# A minibinder at the strand edge of an archaeal CinA domain

The surface we are looking at belongs to an archaeal CinA C-terminal domain-containing protein. It consists of an exposed β-strand, a helix lying alongside, and the nearby start of the chain. A 63-residue minibinder covers it with a strand and a helix of its own. Every structure and binding outcome here comes from computation, and nothing has been measured.

Here is the target: MASEAEEAGLALKRAGLTLALAESCTGGGLGADITSVPGSSEFFLGGAVVYSDRAKESVLGVRRSTLEKYGAVSAETASEMAEGARRLFGSDVAVAVTGIAGPGGATEGKPVGLVYTAVSVRGRIDIMKHDLSGDRESIRKRSADGALLHMRTALNN

And here is the starting binder: MASEIERVELLWKDDDGDFRRASLEAEVDGDDIRVIRQDSNSPEMRKYYRRLLLFLLRRFFRR

This is the structural model for those sequences.
């Protein structure tokens, strides 16, 4: 019944934690999901949509060497996106999402549907790798839901 | 479809700064989920197994 955004918001409120976002392939949809929850201003501080490599670097401080070595869709980039958002907004928690929604954009070893989500809880970071199927719209939506579920599991330990 | 294979992987840095990972692969068949593979490069896989399983369960059997 409750959406992933509603469940995530309840978890944050109960823990007294604030949230910031770093989005790429979701294009702002994750932030839209969060703000659709009445009262989200109580915990949600803001987010950045960093769709290009340059934006990841200039806005969130993702290292150029990380982008060159591992690419934009990687555990390493997702981790730096999350920490960058946490620092930029001064939040307790940050959630980052980067991936390949398709139909194009696959590279060697990185198919359409490859998505990384990263969660930083006061600097403690973990990353989930997701192998998603479906069309572009489905992958984007499942990425946002997966990011919020990832955060909930990180908060519960 | 009759069944689907779903996979999730968690990655983190240990106290020494080394990347560790834990993954589960599960077959989803209608109302059932069955873990068919687990893998990790961490001696603490048991700690993370439960979290990965809860993730898969919540994704497919959310209430």
């Amino acid at each position: 019944m409750a959406s992933e955004a509603e469940e995530a918001g309840l978890a944050l409120k109960r823990a007294g934690l604030t949230l910031a976002l770093a989005e790429s392939c979701t294009g702002g949809g994750l932030g839209a999901d969060i703000t659709s929850v009445p009262g989200s201003s109580e915990f949600f501080l803001g987010g950045a949509v960093v769709y290009s490599d340059r934006a990841k670097e200039s806005v969130l401080g993702v290292r150029r060497s990380t982008l060159e070595k591992y690419g934009a869709v990687s555990a390493e980039t997702a981790s730096e996106m999350a920490e960058g958002a946490r620092r930029l907004f001064g939040s307790d928690v940050a959630v980052a999402v980067t991936g390949i929604a398709g139909p194009g954009g696959a590279t060697e070893g990185k198919p359409v549907g490859l998505v990384y989500t990263a969660v930083s809880v006061r600097g403690r970071i973990d990353i989930m790798k997701h192998d998603l199927s479906g069309d572009r719209e489905s992958i984007r939506k499942r990425s946002a839901d997966g990011a919020l579920l990832h955060m909930r599991t990180a908060l519960n330990n | 479809m009759a069944s689907e294979i779903e996979r999730v992987e968690l990655l983190w840095k240990d106290d020494d700064g080394d990347f560790r990972r834990a993954s589960l692969e599960a077959e989803v068949d209608g109302d059932d989920i069955r873990v068919i593979r687990q893998d990790s490069n961490s001696p603490e896989m048991r700690k993370y197994y439960r979290r990965l399983l809860l993730f898969l369960l919540r994704r497919f059997f959310r209430r």

In the starting model, binder Glu9 and Leu11 form backbone hydrogen bonds with target Lys129 and Ile127, pairing the two strands. The binder's helix lays Arg51, Phe55 and Arg58 across the target, and Arg62 reaches its N-terminus. We compare each mutant with the current lead, which is initially this design. Mutations always refer to the binder.

## The helix, the tail and their neighbours

We begin with R63K, at the binder's last residue, where the arginine has no lasting contact with the target. It would seem that R63K leaves predicted affinity about where it was, so we keep the starting design. The lysine only grazes target Met1, while binder Arg62 loses its hydrogen bond to target Ala2 and its salt bridge with Glu4. Those tail contacts may therefore be worth little.

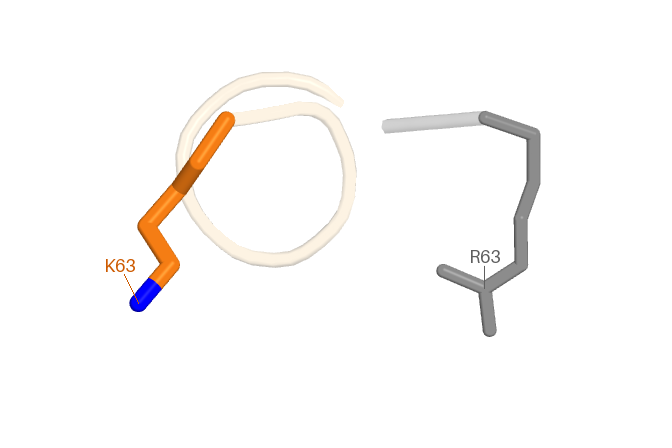
R63K, with the old binder laid onto the new pose and no target residue near enough to draw; in the close-ups, old side chains are gray, new ones orange and target residues blue. Here and below, any dashes link polar atoms that lie close in one sampled model; the text follows the consensus of the predictions, so the two can differ.

Next comes F55L. Binder Phe55 sits between the target's strand and helix, against Met128, His130, Leu149, His150 and Thr153. Assuming the binder acquires F55L, the complex is predicted to be less stable, and we leave the mutation behind. The mutant has no reliable placement on the target, so we cannot read its contacts. Leucine is hydrophobic too, but it probably cannot fill the space that a broad aromatic ring covers.

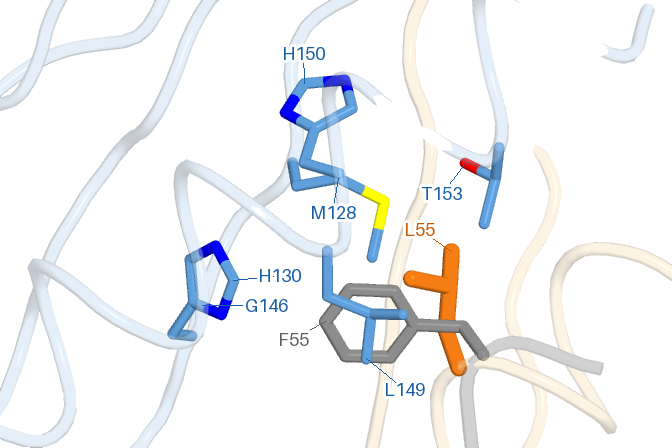
F55L among target Met128, His130, Gly146, Leu149, His150 and Thr153.

L11E/F55R changes that same phenylalanine along with binder Leu11, which lies against target Ile127 and bonds to its backbone. With L11E/F55R, the modelled binder appears to bind far less tightly, and the lead stands. Again the docking is uncertain. Both mutations put a charge where a nonpolar side chain was, and shielding charges from water is costly, but we cannot divide the blame.

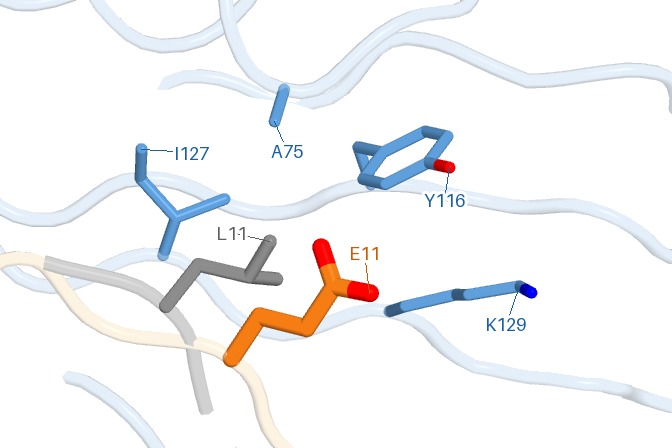
L11E with target Ala75, Tyr116, Ile127 and Lys129.

In E6L/L52F we move to the margins. Binder Glu6, on the first strand, just brushes target Arg142, and Leu52, on the helix, just brushes Met128. Under this variant, interaction with the target is predicted to be strongly disfavoured, so neither mutation is kept. No dependable arrangement emerges, and such faint original contacts do not explain the loss. The larger ring might crowd the binder's helix, though that is a guess.

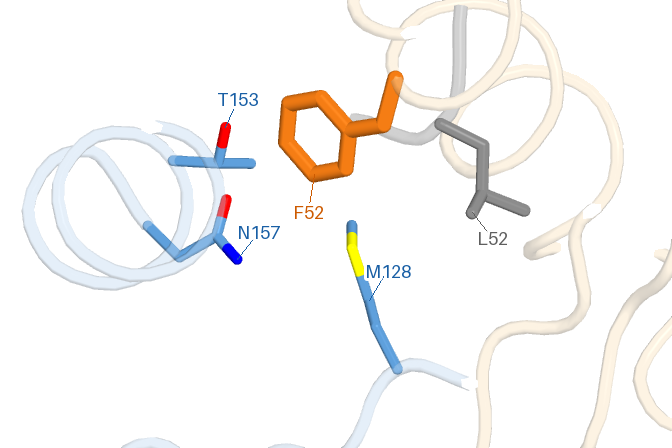
L52F near target Met128, Thr153 and Asn157.

## The binder's second strand

Now consider F19R. Binder Phe19 rests its ring against the acidic side chain of target Glu76. For mutant F19R, predicted binding is enhanced, and it becomes the current lead. The arginine forms a salt bridge with Glu76. A positive charge plausibly suits that neighbour better than a nonpolar ring does.

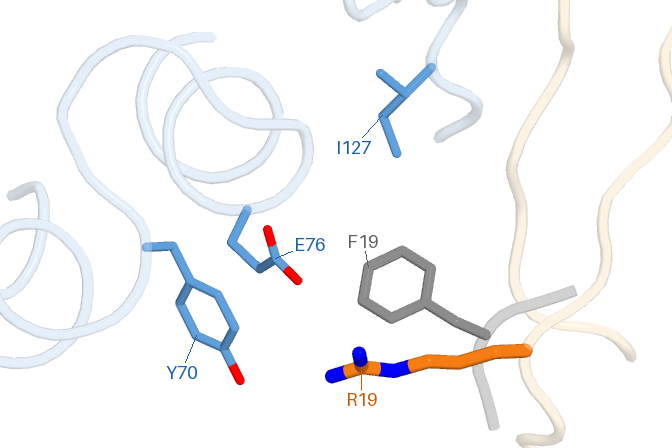
F19R with target Tyr70, Glu76 and Ile127.

R19W then replaces the arginine that pairs with Glu76. It would seem that R19W leaves computed affinity essentially unchanged, and Arg19 stays for now. The tryptophan leans on target Ile127 instead. So a salt bridge is not the only way to use this position: hydrophobic contact with a different partner apparently serves about as well.

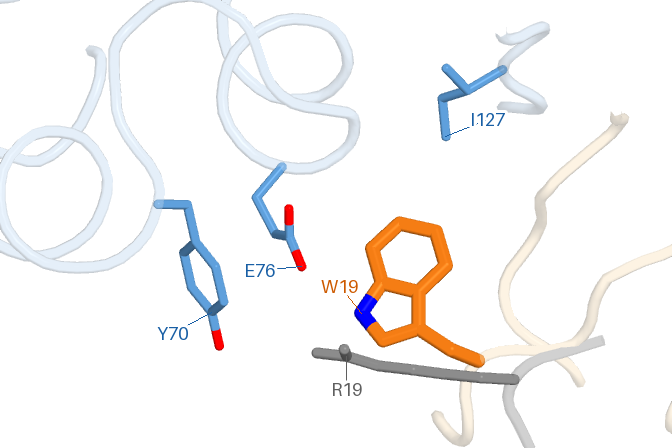
R19W with target Tyr70, Glu76 and Ile127.

## The paired strands

V8L takes us to the binder's first strand, where Val8 only skims target Lys129. Assuming the binder acquires V8L, the modelled complex will be more stable, and this is our new lead. The leucine settles against target Met128 and His130, both of which also touch binder Phe55. Its extra reach probably extends that patch of buried surface.

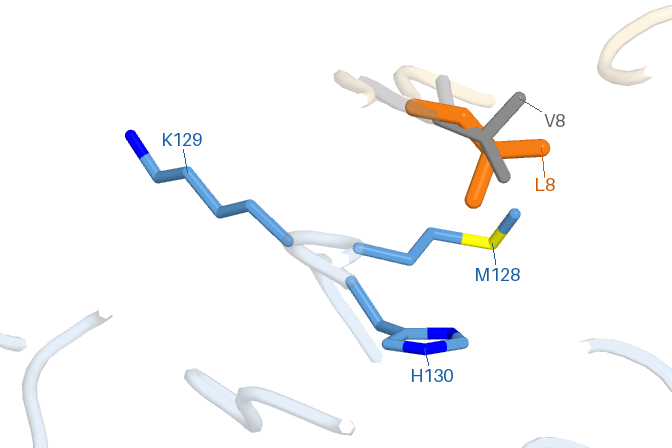
V8L with target Met128, Lys129 and His130.

Next door is E9A. Binder Glu9 makes a backbone hydrogen bond with target Lys129. With E9A, the binder is predicted to bind far less tightly, so the glutamate remains. The mutant's position on the target cannot be trusted. Alanine has the same backbone groups, so the known contact does not explain this. Perhaps the negative charge helps beside the lysine, or alanine supports the strand less well.

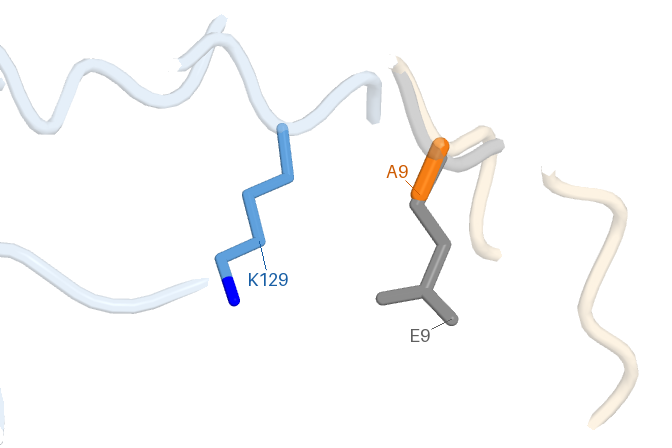
E9A, with the variant laid onto the earlier design's pose, beside target Lys129.

L10Y/L11I alters the next two residues. Binder Leu10 lies against target Asp126 and Met128, and Leu11 pairs with the backbone of Ile127. Under this variant, the predicted interaction is largely unaffected, and the lead does not change. Tyr10 adds a hydrogen bond to Asp126 and reaches target His150, while Ile11 keeps the pairing and rests on Ile127. Binder Arg7 gains contact with target Asp131, but binder Trp12 loses touch with Asp126, and Arg51 with target Ala154. The gains and losses may simply cancel.

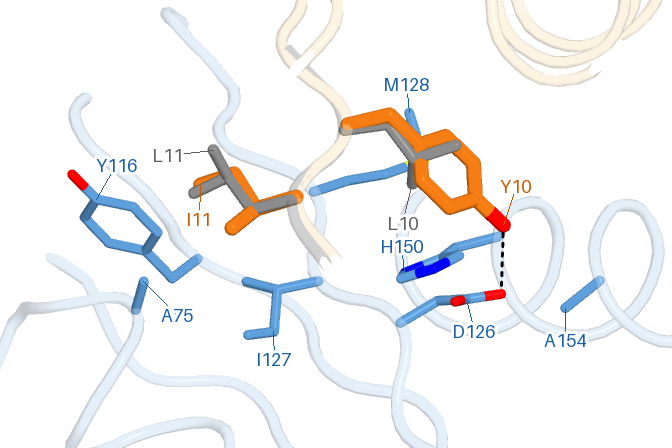
L10Y/L11I with target Ala75, Tyr116, Asp126, Ile127, Met128, His150 and Ala154.

E6Y/R7K sits at the start of the strand. In the current lead, binder Glu6 is only loosely in touch with target Asp131, and Arg7 with Lys129, His130 and Asp131. For mutant E6Y/R7K, computed binding is diminished, and we drop both mutations. Tyr6 finds no stable partner, and Lys7 is as peripheral as the arginine was. Farther off, binder Arg59 loses a hydrogen bond to the backbone of target Arg142, leaving like charges close together. That could contribute, but we cannot pin it on either mutation.

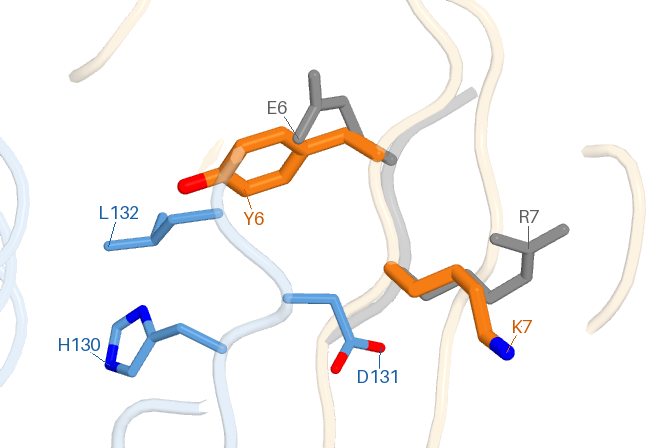
E6Y/R7K near target His130, Asp131 and Leu132.

## Across the sheet and the helix

R19W/D32G revisits binder Arg19, still bridged to target Glu76, and also changes Asp32, which has no regular target contact from its place on the third strand. It would seem that R19W/D32G leaves predicted affinity higher, and both mutations enter the lead. Trp19 again lies against target Ile127, while Gly32 stays clear of the target. R19W alone made little difference earlier, which hints at a role for the glycine, perhaps through the binder's own fold. But that comparison predates Leu8, and the contacts do not account for the gain.

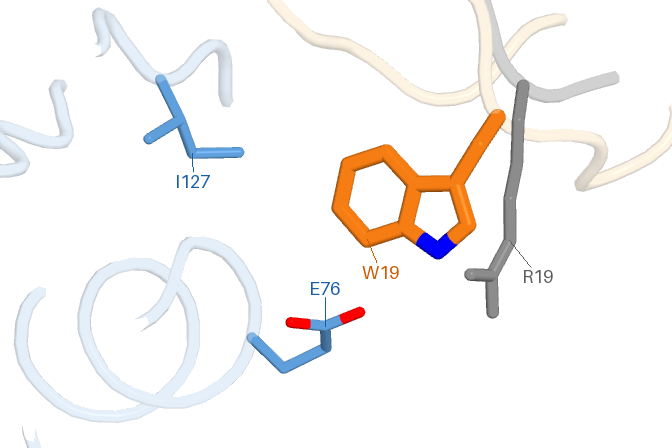
R19W with target Glu76 and Ile127.

E9D/F55Q shortens binder Glu9, the backbone partner of target Lys129, and replaces Phe55, now nestled among target Met128, His130, Gly146, Leu149 and His150. Assuming the binder acquires this pair, the complex is expected to be far less stable, so the lead stays. Asp9 keeps the backbone bond and also touches Lys129. Gln55 lies against Met128 and Leu149 and hydrogen-bonds to the backbones of Gly146 and His150, but misses His130. Binder Arg59 again loses its bond to target Arg142. Polar bonds may be poor payment for a buried ring, although the aspartate could share responsibility.

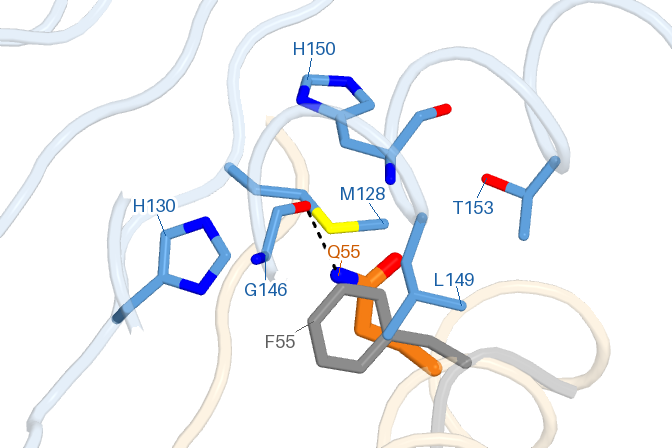
F55Q among target Met128, His130, Gly146, Leu149, His150 and Thr153.

L11Y/R58H changes binder Leu11, against target Ile127, and Arg58, which lies along target Leu149 and the similarly charged Arg152. With L11Y/R58H, the binder appears in the model to bind much less tightly, and we keep neither. Tyr11 retains the pairing and the contact with Ile127, while His58 touches only Leu149. Binder Glu9 and Arg63 pick up contacts with target Lys129 and Met1, respectively, and binder Arg51 loses a hydrogen bond to the backbone of target Thr153. None of this clearly explains so large a drop, though tyrosine may be too bulky here.

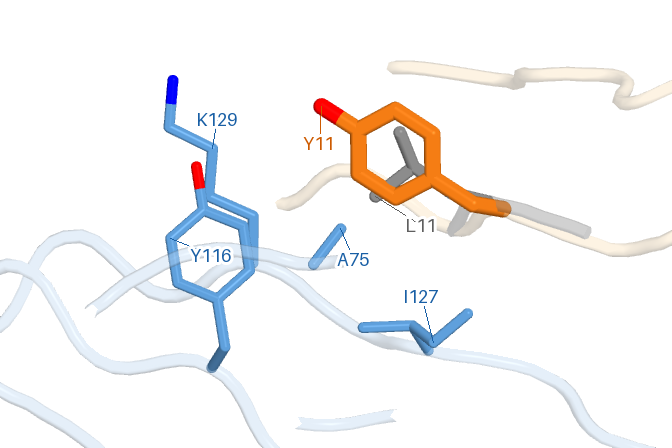
L11Y with target Ala75, Tyr116, Ile127 and Lys129.

L11V changes only the leucine that rests on target Ile127. Under the L11V variant, interaction is predicted to be disfavoured, so Leu11 stays. Valine preserves both the backbone bond and the side-chain contact. Since isoleucine was tolerated alongside Tyr10, the likelier problem is that valine is smaller and covers less surface.

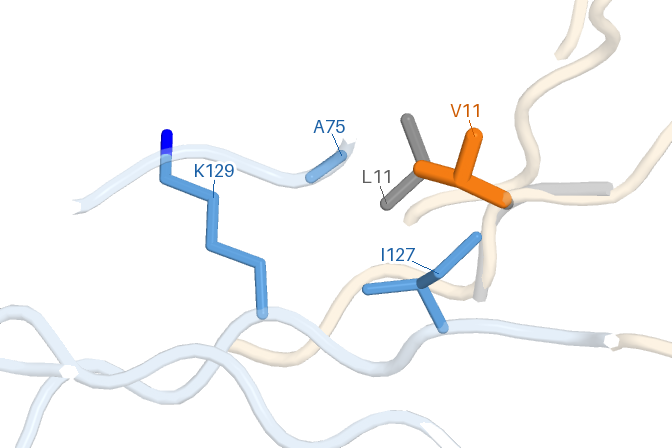
L11V with target Ala75, Ile127 and Lys129.

M45P/R58M lies in the binder's helix. Met45 makes no persistent contact with the target, while Arg58 still adjoins target Leu149 and Arg152. For mutant M45P/R58M, modelled binding is enhanced, and the pair joins the lead. Pro45 remains off the interface, and Met58 keeps the contact with Leu149 without putting a charge beside Arg152. Binder Leu10 loses touch with target Met128, and Arg51 loses its bond to the Thr153 backbone. Relief of repulsion is plausible, but His58 also removed that pairing in a mutant that fared poorly, and the proline may matter by shaping the helix's start.

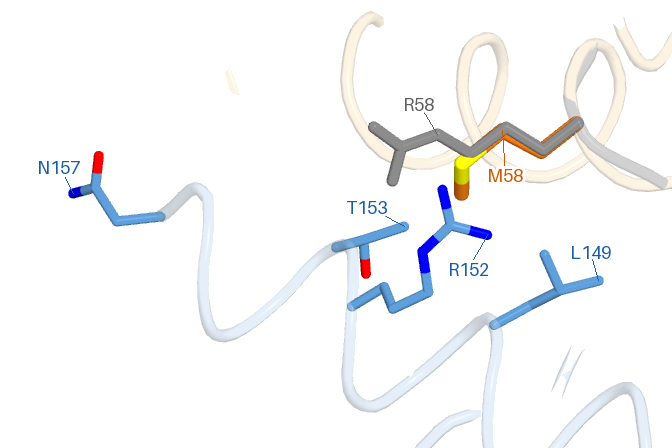
R58M with target Leu149, Arg152, Thr153 and Asn157.

R7N changes binder Arg7, which in this lead forms a salt bridge with target Asp131. It would seem that R7N leaves predicted affinity about where it was, and we retain the arginine. Asn7 makes only glancing contact with target Lys129, His130 and Asp131. The bridge probably adds little, as is common for ion pairs exposed to water.

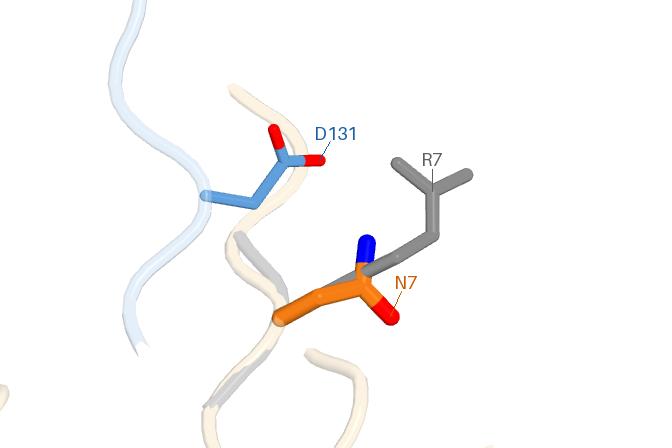
R7N beside target Asp131.

## The whole interface

The best design carries V8L, F19W, D32G, M45P and R58M. It is predicted to bind far better than the starting binder, with a confidently modelled interface.

Here is its sequence: MASEIERLELLWKDDDGDWRRASLEAEVDGDGIRVIRQDSNSPEPRKYYRRLLLFLLMRFFRR

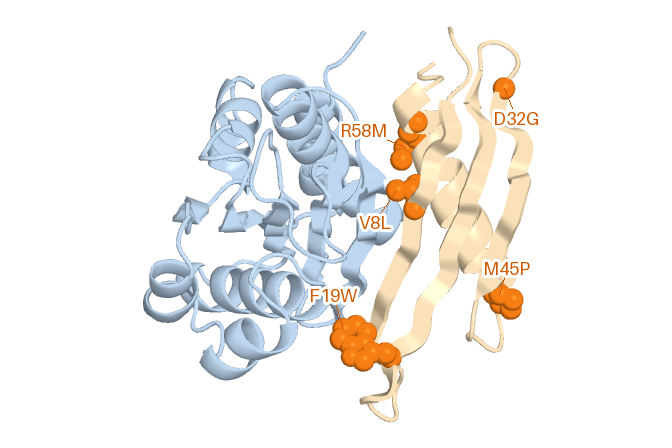
The final complex, with the target pale blue, the binder pale orange and the side chains that differ from the start as orange spheres.

So what does this target want? The predictions favour a strand paired with target Ile127 and Lys129, with glutamate at binder position 9 and a leucine-sized hydrophobic side chain at 11. They favour leucine at 8 against target Met128 and His130, and phenylalanine at 55 between the target's strand and helix. Position 19 can offer arginine to target Glu76 or tryptophan to Ile127. Methionine at 58, beside target Leu149, is supported only together with Pro45, and Gly32 only together with Trp19. Binder Arg51 keeps its salt bridge with target Asp126, though its importance is untested.

The predictions argue against alanine at 9, valine at 11 and leucine at 55. Charged or polar replacements at 11 and 55 also look risky, although they appeared only in combinations, as did the unfavourable changes at 6 and 52. The peripheral salt bridges from binder Arg7 and Arg62 seem to be worth less than a well-filled centre.